Mutating a nanobody against a pancrustacean EF-hand protein

The target is an EF-hand domain-containing protein from Pancrustacea, possibly one domain of it: MDKISAAQLEVLKRTFSMFDSDKSGFVPTNKIAGILNTLDIKFSEDDVVKKIETIDTGNEGKLNFDNFLIILGNYMAEDDEDDEAMYEELKEAFRLYDKEGNGYITTSTLKEILKELDNKLSDEDLDGIIEEIDEDGSGTVDFDEFMEMMTG

The starting design is a nanobody: QVQLVESGGGLVQTGDSLRLSCAASGRTFSIIEMGWFRQAPGKERELVAAILVKAGDTYYADFAKGRFTISRDNAKNMLYLRMSSLKPEDTAVYYCAAYTRGIFSSGFRLYEYWGQGTQVTVSS

Predicted complex (target, then binder):
Amino acid sequence: MDKISAAQLEVLKRTFSMFDSDKSGFVPTNKIAGILNTLDIKFSEDDVVKKIETIDTGNEGKLNFDNFLIILGNYMAEDDEDDEAMYEELKEAFRLYDKEGNGYITTSTLKEILKELDNKLSDEDLDGIIEEIDEDGSGTVDFDEFMEMMTG
Amino acid sequence: QVQLVESGGGLVQTGDSLRLSCAASGRTFSIIEMGWFRQAPGKERELVAAILVKAGDTYYADFAKGRFTISRDNAKNMLYLRMSSLKPEDTAVYYCAAYTRGIFSSGFRLYEYWGQGTQVTVSS
């Protein structure tokens, strides 16, 4: 089952070309972790090594585009979780923490909510999200504006 | 929820240089790639150049290599395209594009945003 959208495929094509600057048709396997990081995809290094060993059976130390797609596709496949379902859980959690119904909560409270909803977010991810939302440094988050930013 | 606004287009003569700008606002922390595309009347939209935001690596279409330079000011969330040695065949509407990731996905979701476009017209 192909889980890669047309937009995802185009980004992967351009990314492959960027890291194959010599136009060899290959990207070194030691660059895969860096590519995942620049695409902001979460991974463990041990898992990447195992996936590379599975696909690079000749131990050539490089991947053509098809094999690059297979590896990155494993990280890019959508699972059963839905952004909409996550946003509804966040909305309910926000309501519980905004006990007075003010329409805002503290940034520290939002950080706790996000950690509970998705424990794969690192502190750096969370700090980046908070910094973007709280540009004026108020220490509070307007839920309606936050939800608008998180949805299309 | 990324807004992109292009500027810097206009009418120029063959051989001139021109710099296009694109201001990004909104949920900019999630942008992983930005690019310039162009579309001439009656033709399909085509890639001009792209840049990976985090790594800074760039990609150019063949017609752009050696003449066009893509760059980004991370602090200002500005994307630029410097075009030199312009030709009449470069006449098109130029679009800024941004590609963002999903925040809560255990997989990778990619969202695509476009600006309104800026007209570049190169006279002979």

Residues are numbered sequentially along each chain, not by an antibody scheme. The binder's CDR3 reaches furthest across the target, with Phe104 among target Met86, Leu90, Leu114 and Met150, and Phe108 against target Gln8, Ile41 and Met76. CDR2 covers target Met18, Phe19 and Thr38, while Glu33 in CDR1 pairs with target Arg14.

All structures and effects here are computed, and none has been confirmed by experiment. Each mutant is built on and compared with the best design so far, called the template.

With G26R, L52I, K54G and S106G, predicted binding comes out weaker than for the template. In CDR2, Leu52 had rested on target Met18, Phe19 and Thr38, and Lys54 had bonded to target Asn37 and Asp40. The mutant cannot be placed reliably, so no single mutation can be blamed.

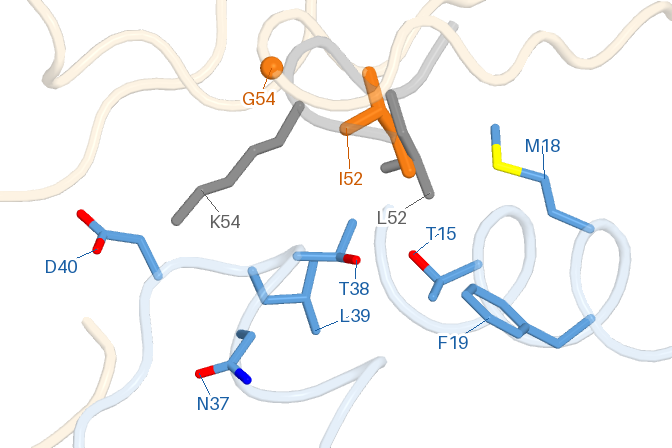
L52I and K54G near target Met18, Thr38 and Asp40, with old side chains gray, new ones orange and target residues blue. Dashes in these pictures mark polar contacts in a single prediction; the text counts only contacts that most of the models share.

The computed verdict on I32V, E33F, K54L and Y111R is reduced binding. Its position on the target is uncertain, but replacing Glu33 and Lys54 with hydrophobic residues rules out their salt bridges to target Arg14 and Asp40, which may contribute.

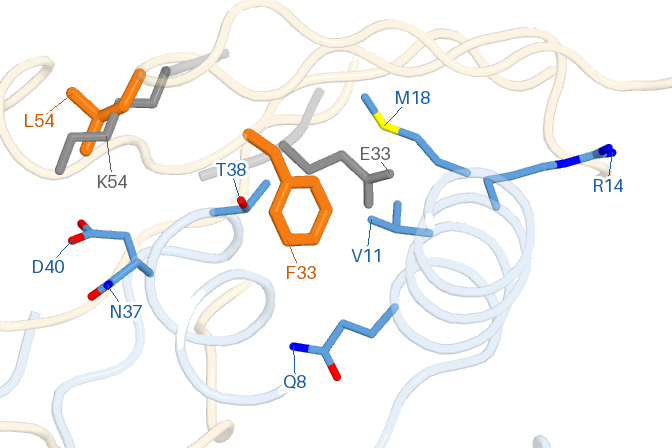
E33F and K54L near target Arg14, Asn37 and Asp40.

Seemingly, the mutant with G26V, E33D, I51P and S105T has a lower predicted affinity than the template. No dependable pose emerges. The shorter Asp33 might struggle to reach target Arg14, and proline could distort the strand leading into CDR2.

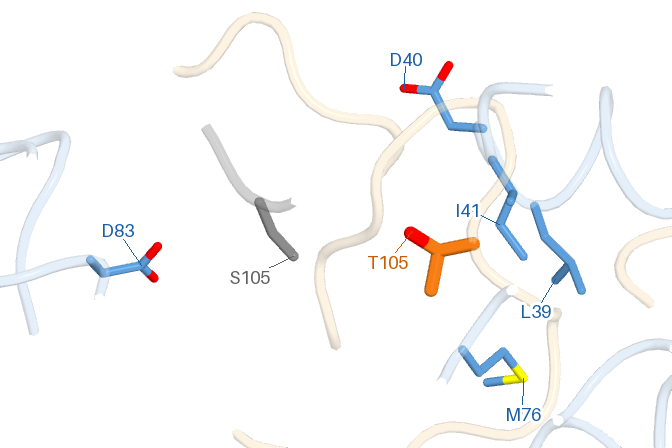
S105T, overlaid on the template's pose, near target Asp40, Ile41 and Met76.

As a result of K54I and R109K, modelled affinity is neither appreciably gained nor lost. Ile54 gives up the lysine's polar bonds but lies against target Thr38 and Asp40. In CDR3, Lys109 keeps the arginine's salt bridge to target Asp83 and adds one to Asp80. These effects may cancel, and the template stays.

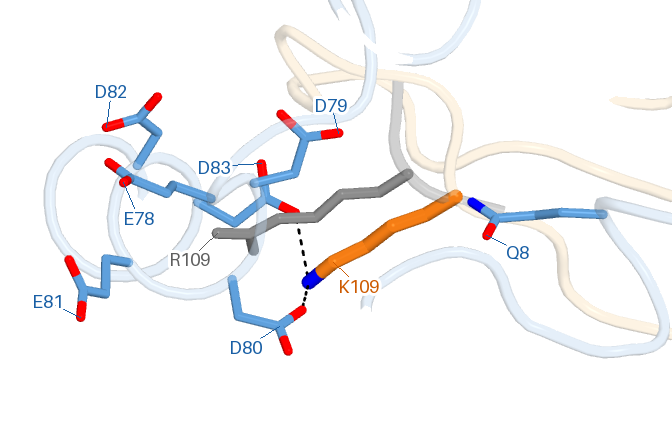
R109K beside target Asp80 and Asp83.

Swap in Y99I, I103Q, F104N and R109L, and the nanobody ends up a weaker binder in the prediction, with no settled pose. Ile103 and Phe104 had covered a largely greasy patch around target Met150, for which polar amides are plausibly a poor match. Leu109 also cannot pair with target Asp83.

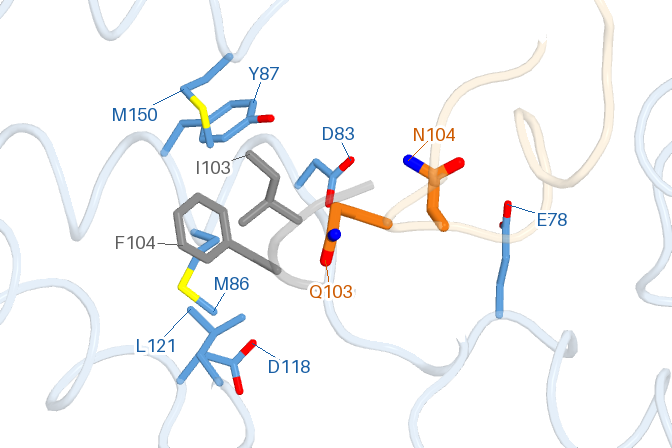
F104N and I103Q, overlaid on the template's pose, near target Met86 and Met150.

With F108W, predicted binding comes out stronger. The tryptophan keeps this CDR3 position's contacts with target Gln8, Ile41 and Met76 and adds a hydrogen bond to the backbone of target Leu39. The site probably suits an indole, which offers both a broad ring and an NH donor. Binder Ser105 also gains a hydrogen bond to target Asp118, though Phe104 leaves target Leu90. This mutant becomes the template.

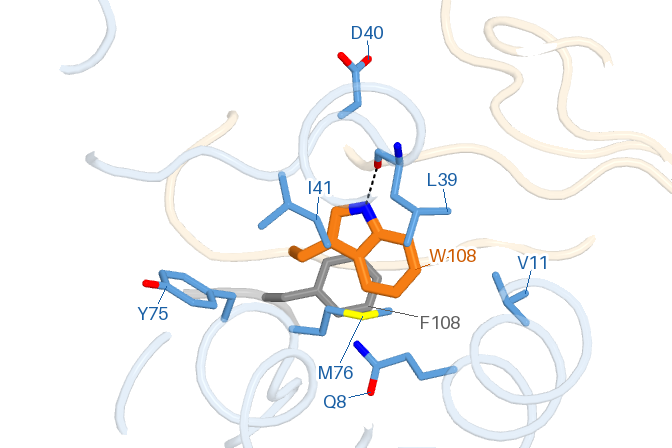
F108W among target Gln8, Leu39, Ile41 and Met76.

The computed verdict on L52F and S106Y is improved binding. Where Leu52 touched only target Met18 in the template, Phe52 spreads over Val11, Arg14, Thr15, Met18 and Thr38. Ser106 merely grazed the target, whereas Tyr106 lies on target Asp82 and Met86 and hydrogen-bonds to the Asp82 backbone. Both rings seem to fill spare room, though their shares cannot be separated, and binder Lys54 loses some contacts. Both are carried forward.

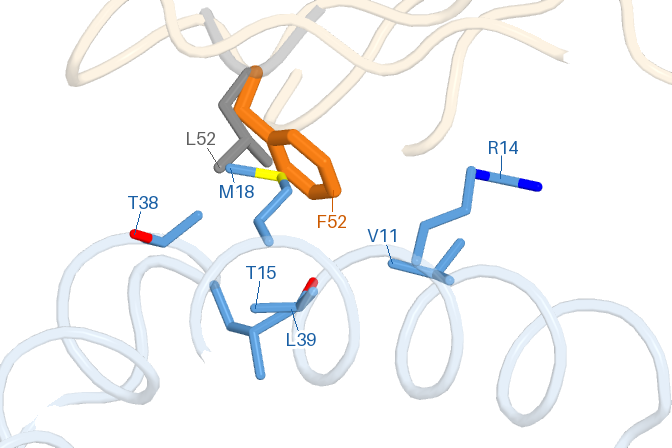
L52F against target Arg14, Thr15, Met18 and Thr38, with the earlier binder overlaid on the new pose.

For the mutant with F29Y and Y106F, predicted affinity is far lower. Tyr29 in CDR1 stays on target Ile129 and Glu132 but leaves Gly128. Phe106 keeps target Met86 but, lacking a hydroxyl, loses the bond to Asp82. The binder also shifts, and its Arg101 parts from target Asp125. Either mutation could be responsible.

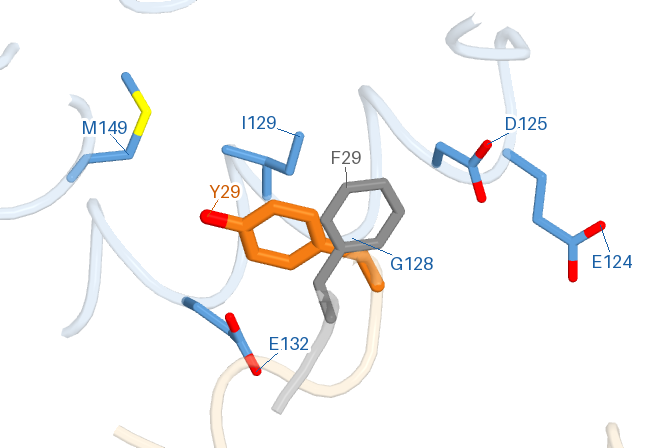
F29Y beside target Gly128, Ile129 and Glu132.

Y59F and Y106H leave modelled affinity about where it was. Phe59 in CDR2 rests on target Arg14 as the tyrosine did. His106 still covers target Asp82 and Met86, and hydrogen-bonds to Asp83 instead of Asp82, suggesting that another polar ring can serve here. The template is unchanged.

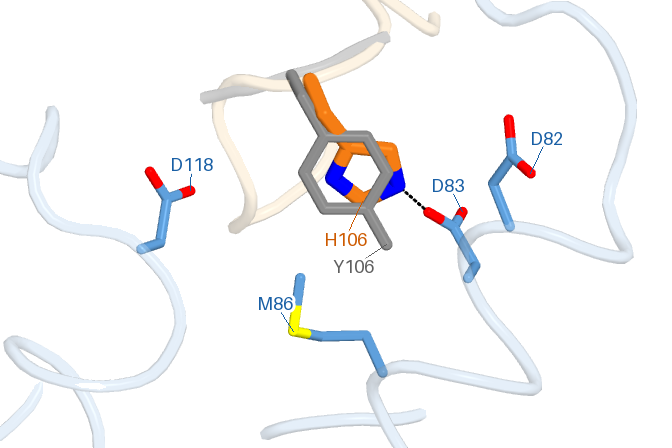
Y106H near target Asp82, Asp83 and Met86.

Swap in R101Q and the nanobody is expected to be a weaker binder. Arg101 in CDR3 formed salt bridges with target Asp40 and Asp125, despite sitting near target Lys42. Glutamine offers only a hydrogen bond to the Asp40 backbone, and binder Tyr106 loses its bond to target Asp82. With the loop arranged this way, the charge seems worth keeping.

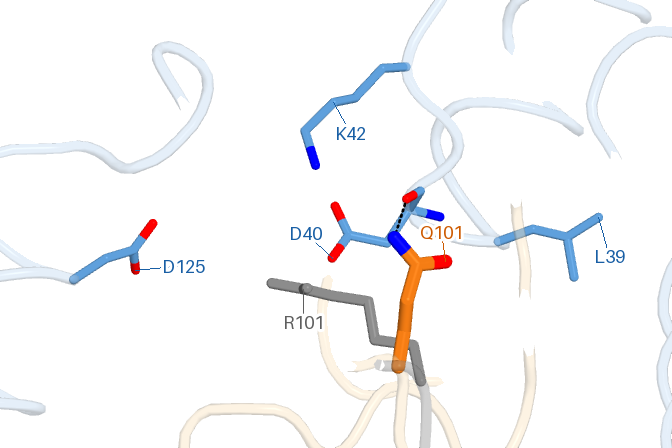
R101Q near target Asp40, Lys42 and Asp125.

With F29Y, Y106G, G107V and R109N, predicted binding comes out much weaker. Gly106 abandons target Asp82 and Met86, and the neutral Asn109 loses the salt bridges to target Asp80 and Asp83. Val107 settles on target Met76, and Tyr29 trades target Gly128 and Glu132 for Met149. The loosened hold of CDR3 on the acidic stretch is a plausible cause.

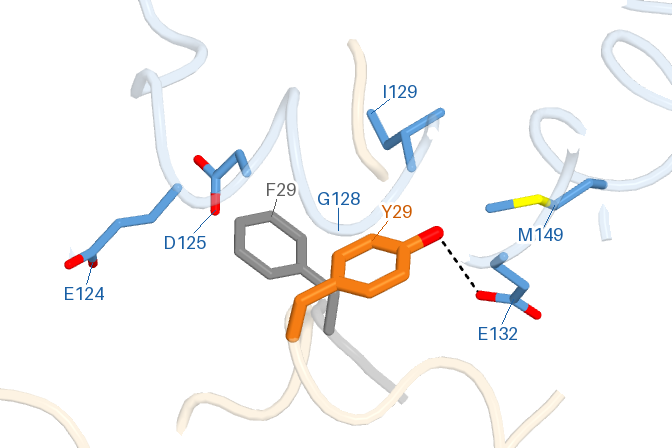
F29Y near target Ile129, Glu132 and Met149.

The computed verdict on G102L is reduced binding. Gly102 had no lasting contact, and leucine only brushes target Asp83, Tyr87 and Met150. Binder Phe29 and Phe104 gain some packing, but Arg101 loses target Asp125 and Ser105 loses target Lys42 and Asp118. In this template, the added bulk seems to unsettle its neighbours.

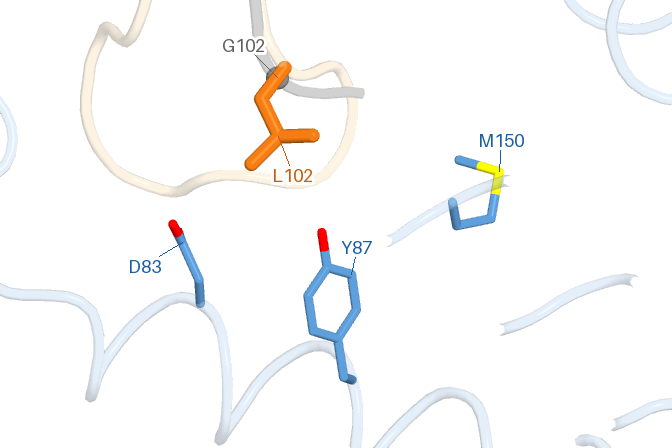
G102L near target Asp83, Tyr87 and Met150.

The mutant with E33R, D57T, Y106V and W108M has a far lower predicted affinity, and no trustworthy pose. Arg33 would put a positive charge opposite target Arg14, while Val106 and Met108 lack the rings that lay on target Met86 and between target Leu12, Leu39 and Met76. Any of these could matter.

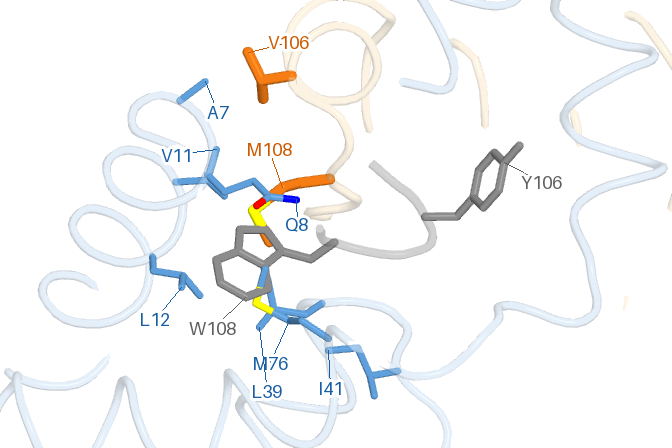
W108M and Y106V, with target Gln8, Leu12, Leu39 and Met76.

As a result of R27K, F52R, Y99L and Y111W, much modelled affinity is lost, and the placement becomes uncertain. Arg52 would bring a charge to the largely nonpolar patch that Phe52 covered, close to target Arg14. The other mutations replace residues that touched target Met150, Val11 and Asp83, so the cause remains open.

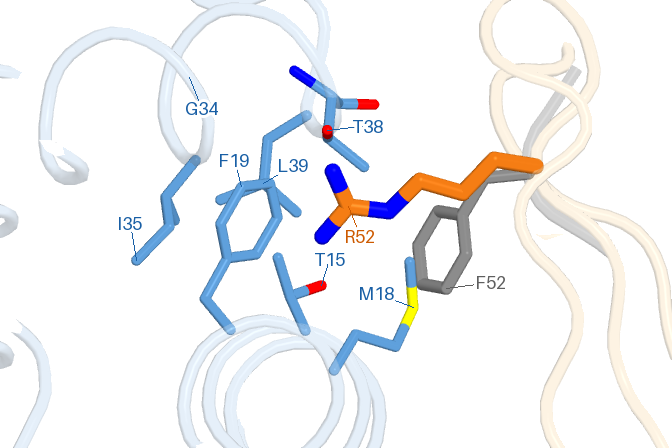
F52R, overlaid on the template's pose, near target Thr15, Met18 and Thr38.

Swap in F29E and E33F, and the prediction is a much weaker binder that finds no clear position. Glu29 would replace a ring on target Ile129 with an acid near target Glu132, and Phe33 cannot form the salt bridge to target Arg14. Both look like poor chemical matches.

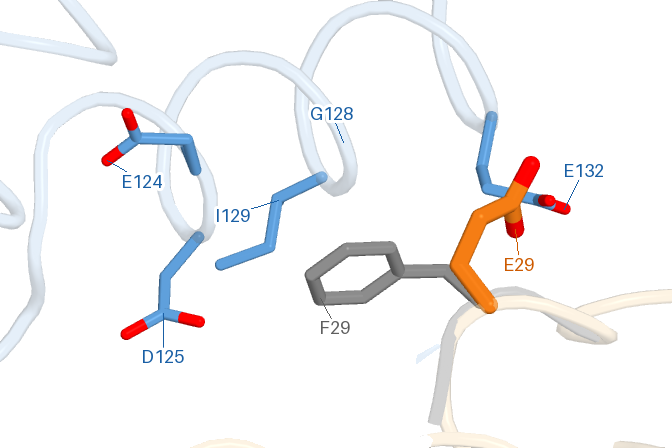
F29E, overlaid on the template's pose, near target Asp125, Ile129 and Glu132.

With R27Y, Y106F, G107R and L110S, predicted binding comes out far weaker. The template's Arg27 and Tyr106 bonded to the backbone of target Met150 and Asp82, Leu110 covered target Ala7, Gln8 and Val11, and Gly107 made only glancing contact. Without a reliable pose, it is unclear which change hurts.

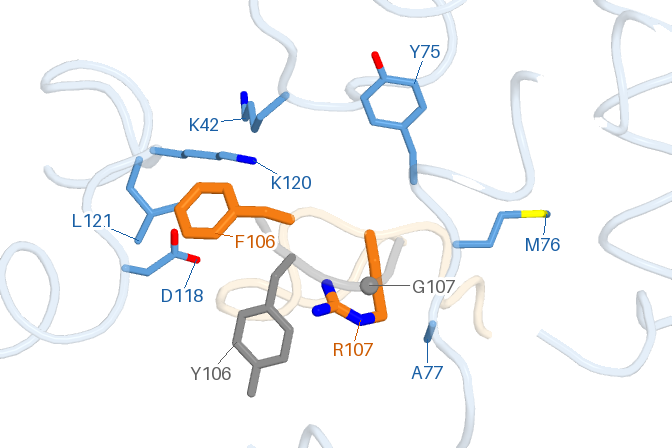
G107R and Y106F, overlaid on the template's pose, near target Lys42, Met76 and Asp118.

The computed verdict on Y99M is sharply reduced binding, with no convincing pose. Tyr99 rested only on target Val11, a contact too modest to explain the drop. Its ring may help support CDR3 from the base of the loop.

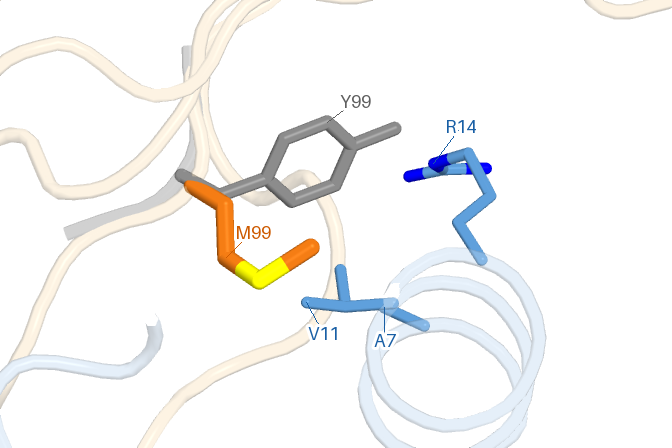
Y99M, overlaid on the template's pose, near target Ala7, Val11 and Arg14.

The mutant with R101Q, G102L, I103P and G107R has a far higher predicted affinity. Gln101 trades the arginine's salt bridges for a hydrogen bond to the target's Asp40 backbone. Leu102 now lies on target Met86, Met150 and Thr151, Pro103 adds target Leu117 to the old Met150 contact, and Arg107 presses against target Met76 and Ala77. The binder shifts, moving its Phe29 from target Glu132 onto Leu114 and Leu117.

R101Q and G102L each lowered predicted binding alone, so their effects appear to depend on context. Proline may set a loop shape that lets the leucine fit, but no mutant isolates this. All four mutations are kept.

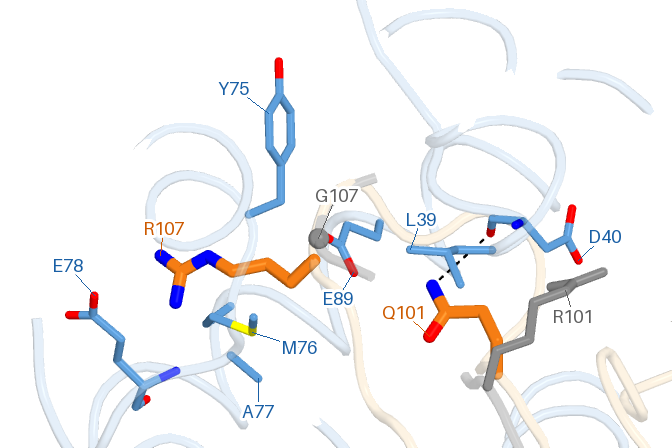
G107R and R101Q near target Asp40, Met76 and Ala77.

This is the best design overall, predicted to bind far better than the start and in a confident pose. It carries L52F, R101Q, G102L, I103P, S106Y, G107R and F108W: QVQLVESGGGLVQTGDSLRLSCAASGRTFSIIEMGWFRQAPGKERELVAAIFVKAGDTYYADFAKGRFTISRDNAKNMLYLRMSSLKPEDTAVYYCAAYTQLPFSYRWRLYEYWGQGTQVTVSS

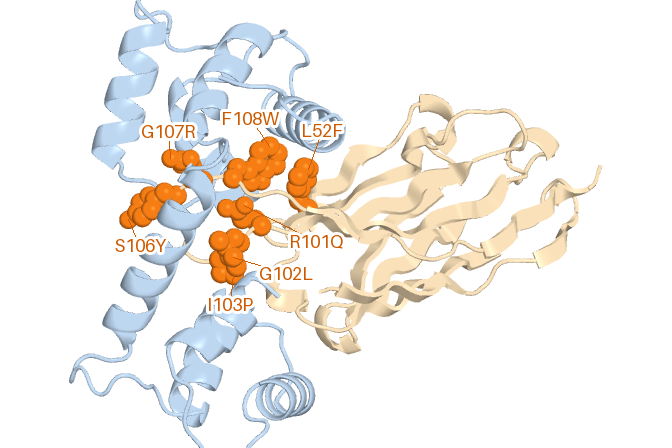
The final complex, with the target pale blue, the binder pale orange and the mutated side chains as orange spheres.

The predictions favor a binder whose CDR3 covers the target's hydrophobic surfaces while hydrogen-bonding to exposed backbone. The clearest single preferences are tryptophan at binder position 108, between target Leu12, Leu39, Ile41 and Met76, and tyrosine over methionine at 99. In the best design, binder Leu102, Pro103 and Phe29 gather around target Met150, and Phe104 reaches target Ala93, Tyr97, Ile113 and Phe146. Phe52 and Leu110 cover the target's first helix, and position 106 seems to suit a polar ring, with the tyrosine now against target Lys42, Phe43 and Glu89.

Around these, the favored designs match charges, with binder Glu33 facing target Arg14 and a basic residue at 109 facing the acids near target Asp82. The predictions argue against shrinking the aromatic anchors, putting charged or amide side chains in their place, or opposing like charges, although most of that evidence comes from combined mutations. They also favor treating positions 101 to 103 and 107 as a unit, since mutations that cost predicted affinity alone can belong to the best combination.